# Side-chain requirements of a nanobody against a DUF2007 domain protein

A single histidine, at the end of a helix rich in basic side chains, distinguished the surface examined here. It belonged to a DUF2007 domain-containing protein from Streptosporangiales, and the sequence used may represent one domain of that protein. The binder was a nanobody of 118 residues.

Target sequence: MDAIMMLGWLLEHDVNALIRVDAERGGIRPWTFHASGGPQDDRWTVRADAYSAEECLQQVRKALRAHGLDLPEQGS

Starting nanobody: QVQLVESGGGLVQAGGSLRLSCAASGSVSSINWNGWYRQAPGKERELVAAIVISDGETYYADSVKGRFTISRDNAKNTVYLQMNSLKPEDTAVYYCAAILRGSLRRYWGQGTQVTVSS

All structures were computed, and each reported effect reflects how a prediction rated the interface, with nothing measured. Residues were numbered sequentially along each chain, without an antibody scheme. Each nanobody mutant was compared with the parent sequence, meaning the best design up to that point.

## The CDR loops

The first mutant combined S54R and D55G in CDR2 with L104Y in CDR3. The old residues had no assignable partners, because the starting nanobody could not be placed reliably on the target. Predicted binding was weaker. The mutant's position was also uncertain, so no contact explained the decline.

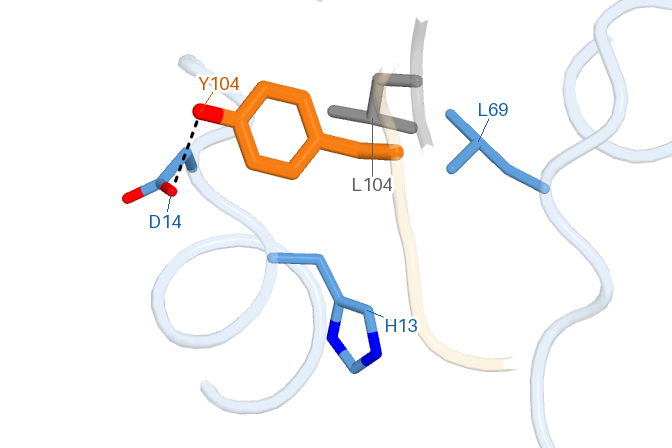
L104Y is shown with target His13, Asp14 and Leu69, with the old side chain gray, the new one orange and target residues blue, as in all close-ups. Here and below, any dashes link polar atoms that lie close in one sampled model; the discussion ignores those that don't recur across predictions.

W33Y in CDR1 was next joined by A50M and D55Q in CDR2, again at positions without known partners. The calculation disfavored this set. No dependable binding mode emerged to suggest why, and the starting sequence remained the parent.

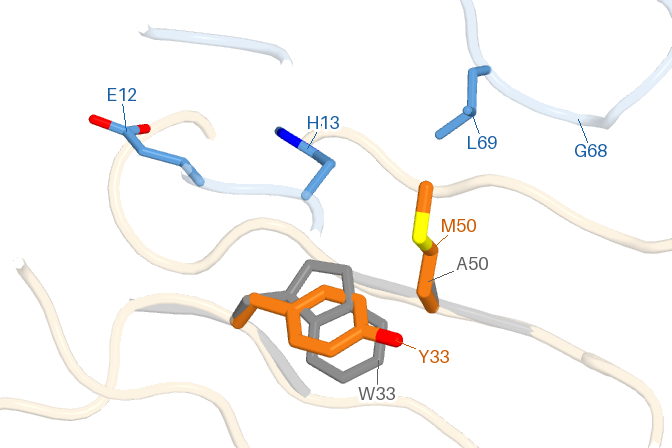
W33Y and A50M are shown with target Glu12, His13, Gly68 and Leu69, with the old binder laid onto the new pose.

W33R, L104I and R106K altered CDR1 and CDR3 of the same unplaced nanobody. Predicted binding was far stronger, and this mutant became the parent sequence. It adopted a defined pose in which Arg33 formed a salt bridge with target Asp70, hydrogen-bonded to the backbone of target Arg65 and lay against target Gly68. In CDR3, Ile104 rested on target Pro39, and Lys106 paired with target Asp42. Arginine plausibly suited the helix end, where its guanidinium group could reach both backbone and a carboxylate, although the gain belonged to the three substitutions jointly.

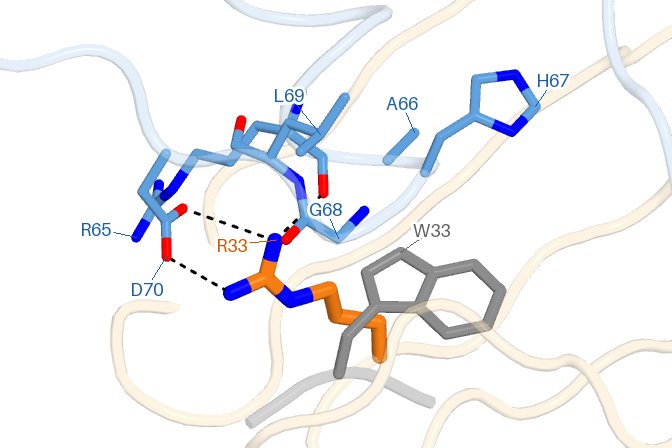
W33R is shown with the target segment from Arg65 to Asp70.

## The target helix and the loop that follows it

Y59G removed a CDR2 ring that lay across target Gln59, Lys62 and Ala63, while S103K replaced a CDR3 serine that only grazed target Gly68. The pair was predicted to be severely damaging, and the complex lost its defined arrangement. Lost aromatic packing on the helix was a likely cause, though the longer, charged side chain at binder position 103 may have contributed.

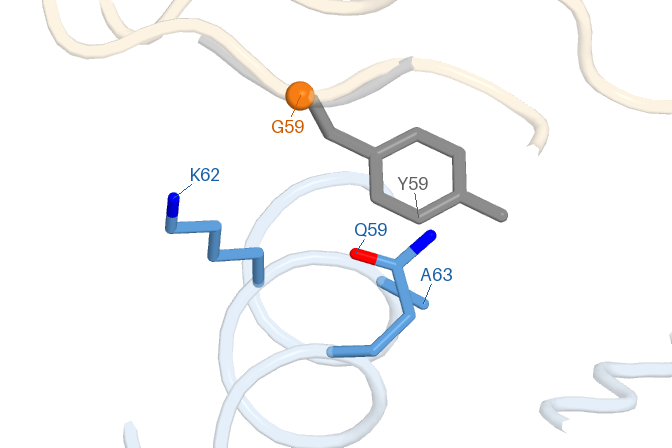
Y59G is shown on the earlier design's pose with target Gln59, Lys62 and Ala63.

R33H and D55Y changed the arginine paired with target Asp70 and a CDR2 aspartate paired with target Arg65. The calculation strongly disfavored the mutant and gave it no reliable placement. Histidine is short and mostly neutral, and tyrosine is uncharged, so both salt bridges were probably forfeited.

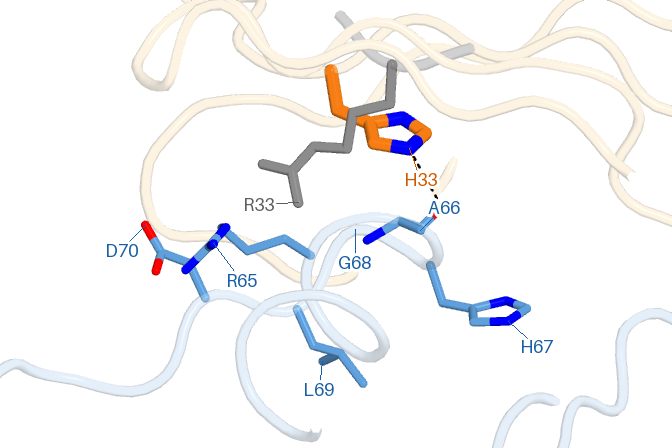
R33H is shown with target residues Arg65 through Asp70.

Another mutant carried R33Q and K106W, at the binder residues that met target Asp70 and Asp42. Predicted binding was much weaker, and no new contacts could be trusted. Glutamine can donate hydrogen bonds and tryptophan offers a broad surface, but neither has the positive charge that these target aspartates appeared to favor.

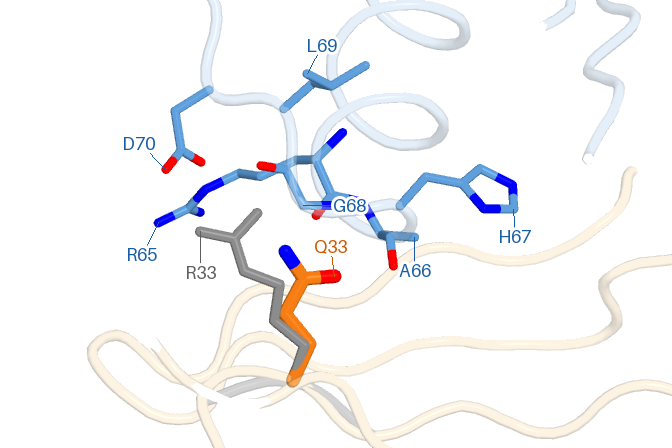
R33Q is shown on the earlier design's pose with target residues Arg65 through Asp70.

R33W restored the original tryptophan at the position facing target Asp70. It came with V52I and I104V, at residues that touched target Arg65 and Pro39, respectively. The combination was predicted to be highly damaging, and the pose became uncertain. Loss of the arginine was the largest chemical change, but the added or missing carbon in the other two side chains could also have disturbed packing.

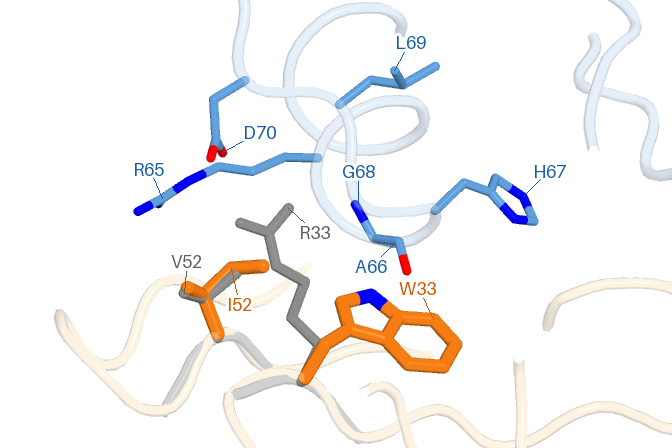
R33W and V52I are shown on the earlier design's pose with target residues Arg65 through Asp70.

## CDR3 and the acidic loop

R105A and K106R changed adjacent CDR3 residues. Binder Arg105 had touched target Pro39 and formed a salt bridge with target Asp41, while Lys106 had paired with target Asp42. The substitutions were predicted to be advantageous, and both entered the parent sequence.

Ala105 made no persistent contact, and binder Tyr37 lost its packing against target His67. Arg106, however, kept the salt bridge and added hydrogen bonds to the backbone of target Asp42 and Arg43. Its guanidinium group, with donors spread more widely than those of lysine, may have held this loop well enough to outweigh the losses. The earlier change to lysine was evidently dispensable, at least beside Ala105.

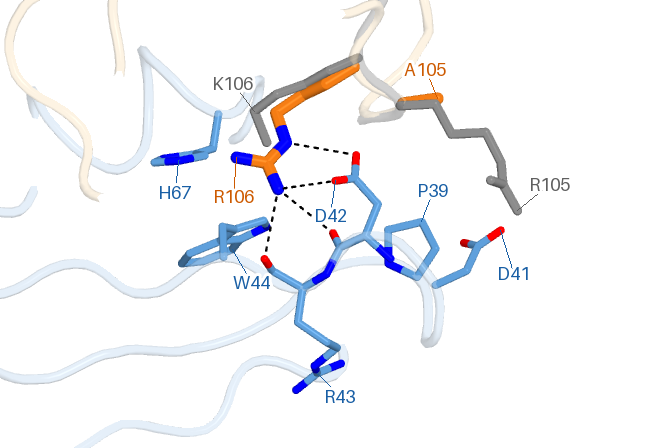
K106R and R105A are shown with target Pro39, Asp41, Asp42, Arg43, Trp44 and His67.

## Along the basic helix

R33K and S54Q replaced the arginine spanning target Arg65, Gly68 and Asp70, and a CDR2 serine in marginal contact with target Arg65. This mutant was heavily disfavored by the calculation and had no well-defined pose. Lysine preserved the charge, which suggested that the reach and hydrogen-bonding geometry of arginine mattered too, although an effect of Gln54 could not be excluded.

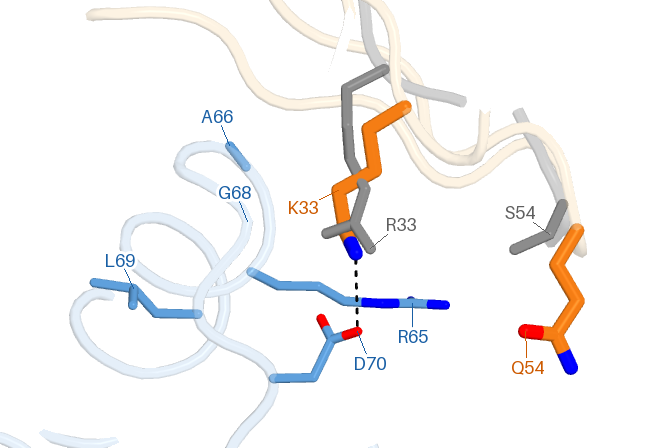
R33K and S54Q are shown with target Arg65, Ala66, Gly68, Leu69 and Asp70.

N32S, Y59N and I99Y altered one residue in each CDR. Asn32 had no stable partner, Tyr59 covered target Gln59, Lys62 and Ala63, and Ile99 lay against target His67. Predicted binding was far weaker, and the parent sequence was retained.

In the mutant, Asn59 touched target Lys62 and hydrogen-bonded to its backbone but no longer reached target Gln59 or Ala63. Tyr99 packed against target His67 and hydrogen-bonded to it, while Ser32 remained unengaged. Elsewhere, binder Glu57 gained packing against target Arg65, but hydrogen bonds were lost from binder Tyr37 to target His67 and from binder Arg106 to the backbone of target Asp42. Reduced coverage of the helix was one plausible explanation.

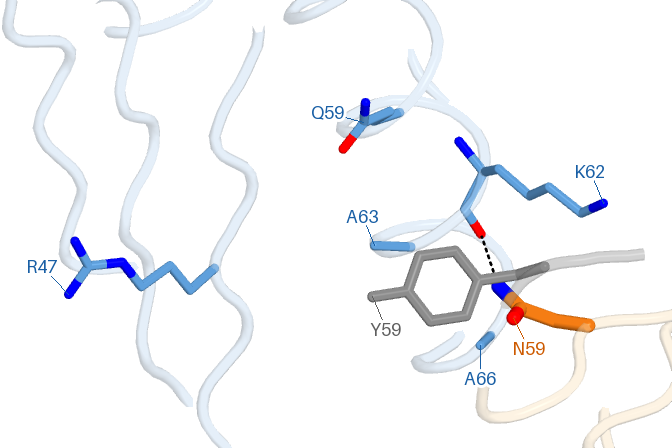
Y59N is shown with target Arg47, Gln59, Lys62, Ala63 and Ala66.

E57K reversed the charge of a CDR2 glutamate that bridged target Arg61 and Arg65 and touched target Lys62. The accompanying I99F replaced the isoleucine beside target His67. Together they were predicted to be very damaging, with no credible placement of the binder. A lysine facing three basic residues would probably be repelled, but the effect of the phenylalanine could not be separated.

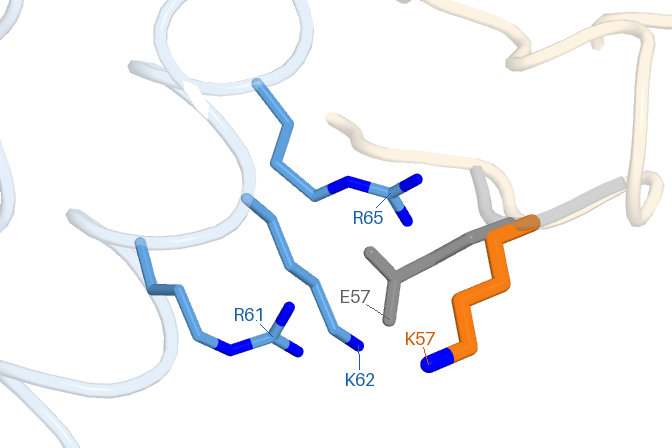
E57K is shown on the earlier design's pose with target Arg61, Lys62 and Arg65.

D55Y and E57Q neutralized both CDR2 carboxylates that paired with target Arg65, one of which also reached target Arg61. The calculation strongly disfavored the change, and the interface could no longer be resolved. Since glutamine retains roughly the shape of glutamate, the result was consistent with a need for negative charge, though the bulk of Tyr55 offered another explanation.

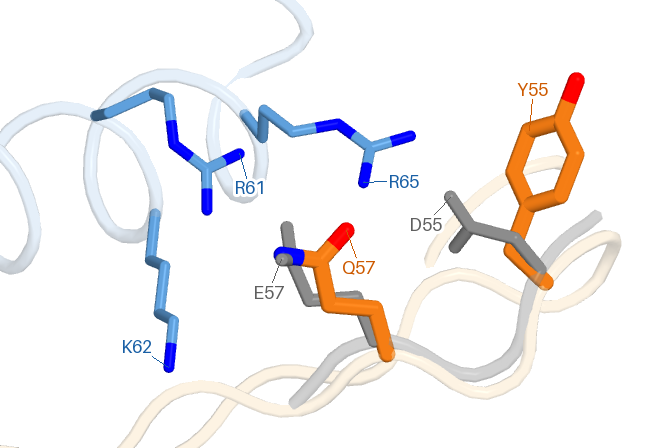
E57Q and D55Y are shown on the earlier design's pose with target Arg61, Lys62 and Arg65.

E57D shortened the acid that reached target Arg61 and Arg65, and Y59P replaced the ring lying on the same helix. Much weaker binding was predicted, without a trustworthy pose. Aspartate may have fallen short of the arginines, while proline removed the aromatic surface and could have distorted the binder's backbone.

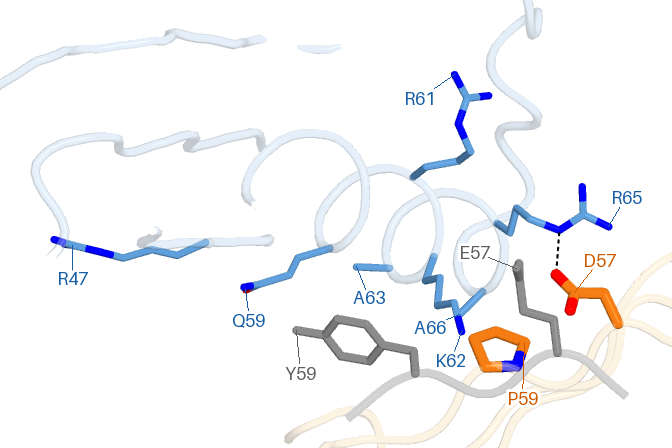
Y59P and E57D are shown with target Arg47 and helix residues including Arg61, Lys62, Ala63 and Arg65.

## Target His67 and the adjoining helix face

N32S and I99Y were then combined with binder Tyr59 left in place. As before, Asn32 lacked a lasting contact and Ile99 touched target His67. The calculation favored this mutant, which became the parent sequence.

Tyr99 kept the packing against target His67 and added a hydrogen bond to it, while binder Tyr37 lost its own hydrogen bond to that residue. Tyrosine offers histidine both a flat surface and a polar partner, making it the likelier source of the gain, though Ser32 could have acted indirectly without contacting the target. The earlier triple mutant differed from this one only by Y59N, which therefore accounted for its large predicted deficit in this background.

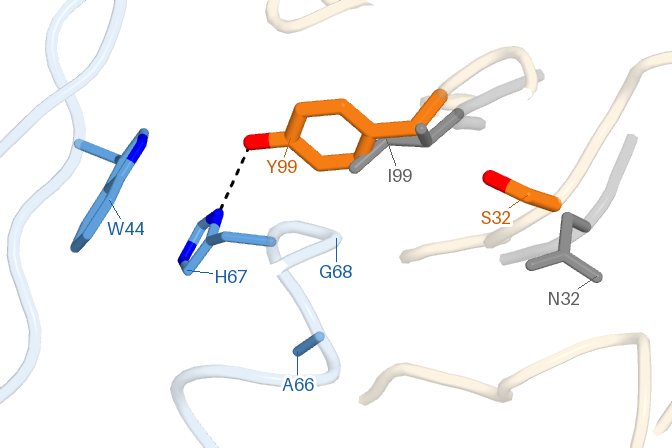
I99Y and N32S are shown with target Trp44, Ala66, His67 and Gly68.

Y59K and Y99E placed charges where one tyrosine had rested on target Lys62 and Ala63 and the other had engaged target His67. The substitutions were predicted to be severely damaging, and the binder's position became indeterminate. Both rings were gone, and Lys59 may also have been repelled by the basic helix.

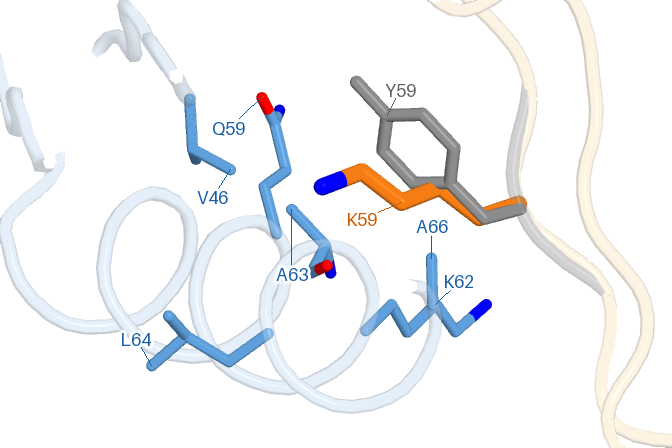
Y59K is shown on the earlier design's pose with target Val46, Gln59, Lys62, Ala63, Leu64 and Ala66.

R33W and Y99I returned the partners of target Asp70 and His67 to their starting identities, while V52I enlarged the valine against target Arg65. Predicted binding was far weaker, and no reliable contacts remained to inspect. The result echoed the earlier mutant containing R33W and V52I and probably reflected lost polar interactions at the helix end, although those two substitutions were never separated.

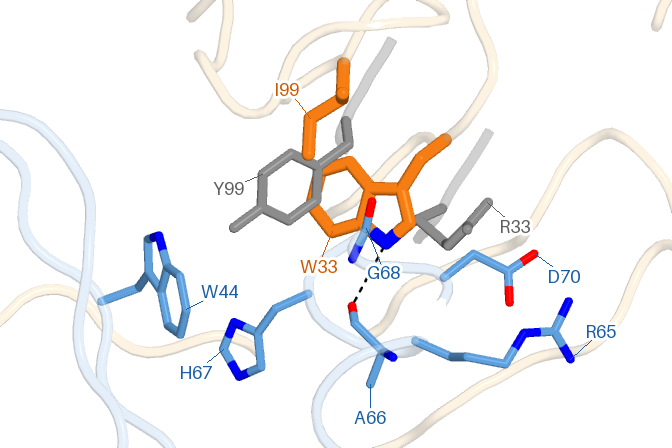
R33W and Y99I are shown with target Trp44, Arg65, Ala66, His67, Gly68 and Asp70.

V52Y and D55N changed two partners of target Arg65, one through packing and the other through a salt bridge. The pair was strongly disfavored by the calculation, which found no convincing arrangement of the complex. Tyrosine may have crowded the target arginine, and asparagine could not have balanced its charge.

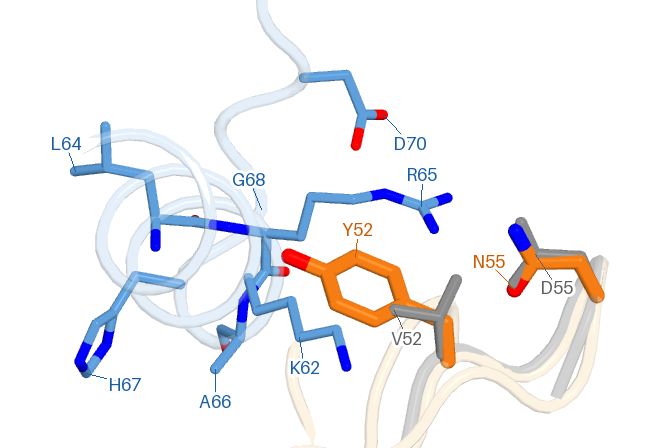
V52Y and D55N are shown on the earlier design's pose with target residues including Lys62, Arg65, Ala66 and His67.

## The interface as a whole

The best design carried N32S, W33R, I99Y, L104I and R105A, with position 106 back at its original arginine. Its predicted binding was far stronger than that of the starting nanobody, although the modelled interface was only moderately confident.

Best nanobody sequence: QVQLVESGGGLVQAGGSLRLSCAASGSVSSISRNGWYRQAPGKERELVAAIVISDGETYYADSVKGRFTISRDNAKNTVYLQMNSLKPEDTAVYYCAAYLRGSIARYWGQGTQVTVSS

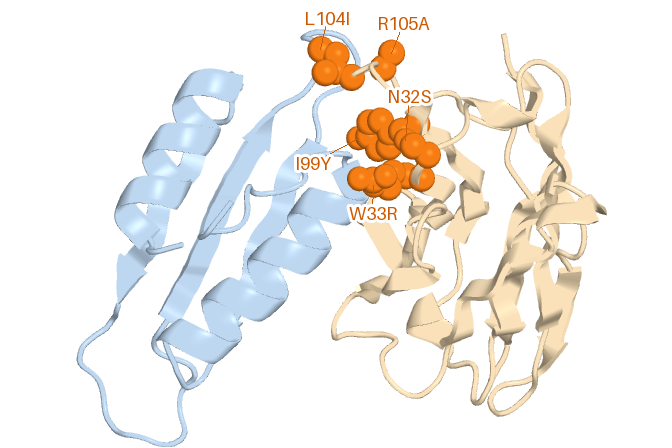
The whole final complex is shown with the target pale blue, the binder pale orange and side chains that differ from the start as orange spheres.

Along the basic helix, the predictions favored an acidic CDR2 with packing residues beside the charges. Binder Asp55 paired with target Arg65, and Glu57 with target Arg61 and Arg65. The small binder residues Ala50 and Val52 lay against target Ala66 and Arg65, and Tyr59 covered target Lys62 and Ala63. The preference for tyrosine over asparagine at binder position 59 was the most directly supported, since the other preferences rested on combined substitutions.

At the helix end, the favored binder residues were Arg33, which reached target Asp70 and the Arg65 backbone despite the like charge nearby, and Tyr99, which gave target His67 a ring and a hydrogen bond. At the acidic loop, they were a hydrophobic Ile104 against target Pro39 and Arg106 against target Asp42 and the adjacent backbone. The salt bridge to target Asp41 was dispensable. Framework residues Tyr37, Asp62 and Trp108 contacted target His67, Arg29 and Asp42, respectively, but were never varied.

The predictions thus argued against replacing binder Arg33, even with lysine, against neutralizing or reversing the CDR2 acids or shortening Glu57, against enlarging Val52, and against exchanging Tyr59 or Tyr99 for small or charged side chains.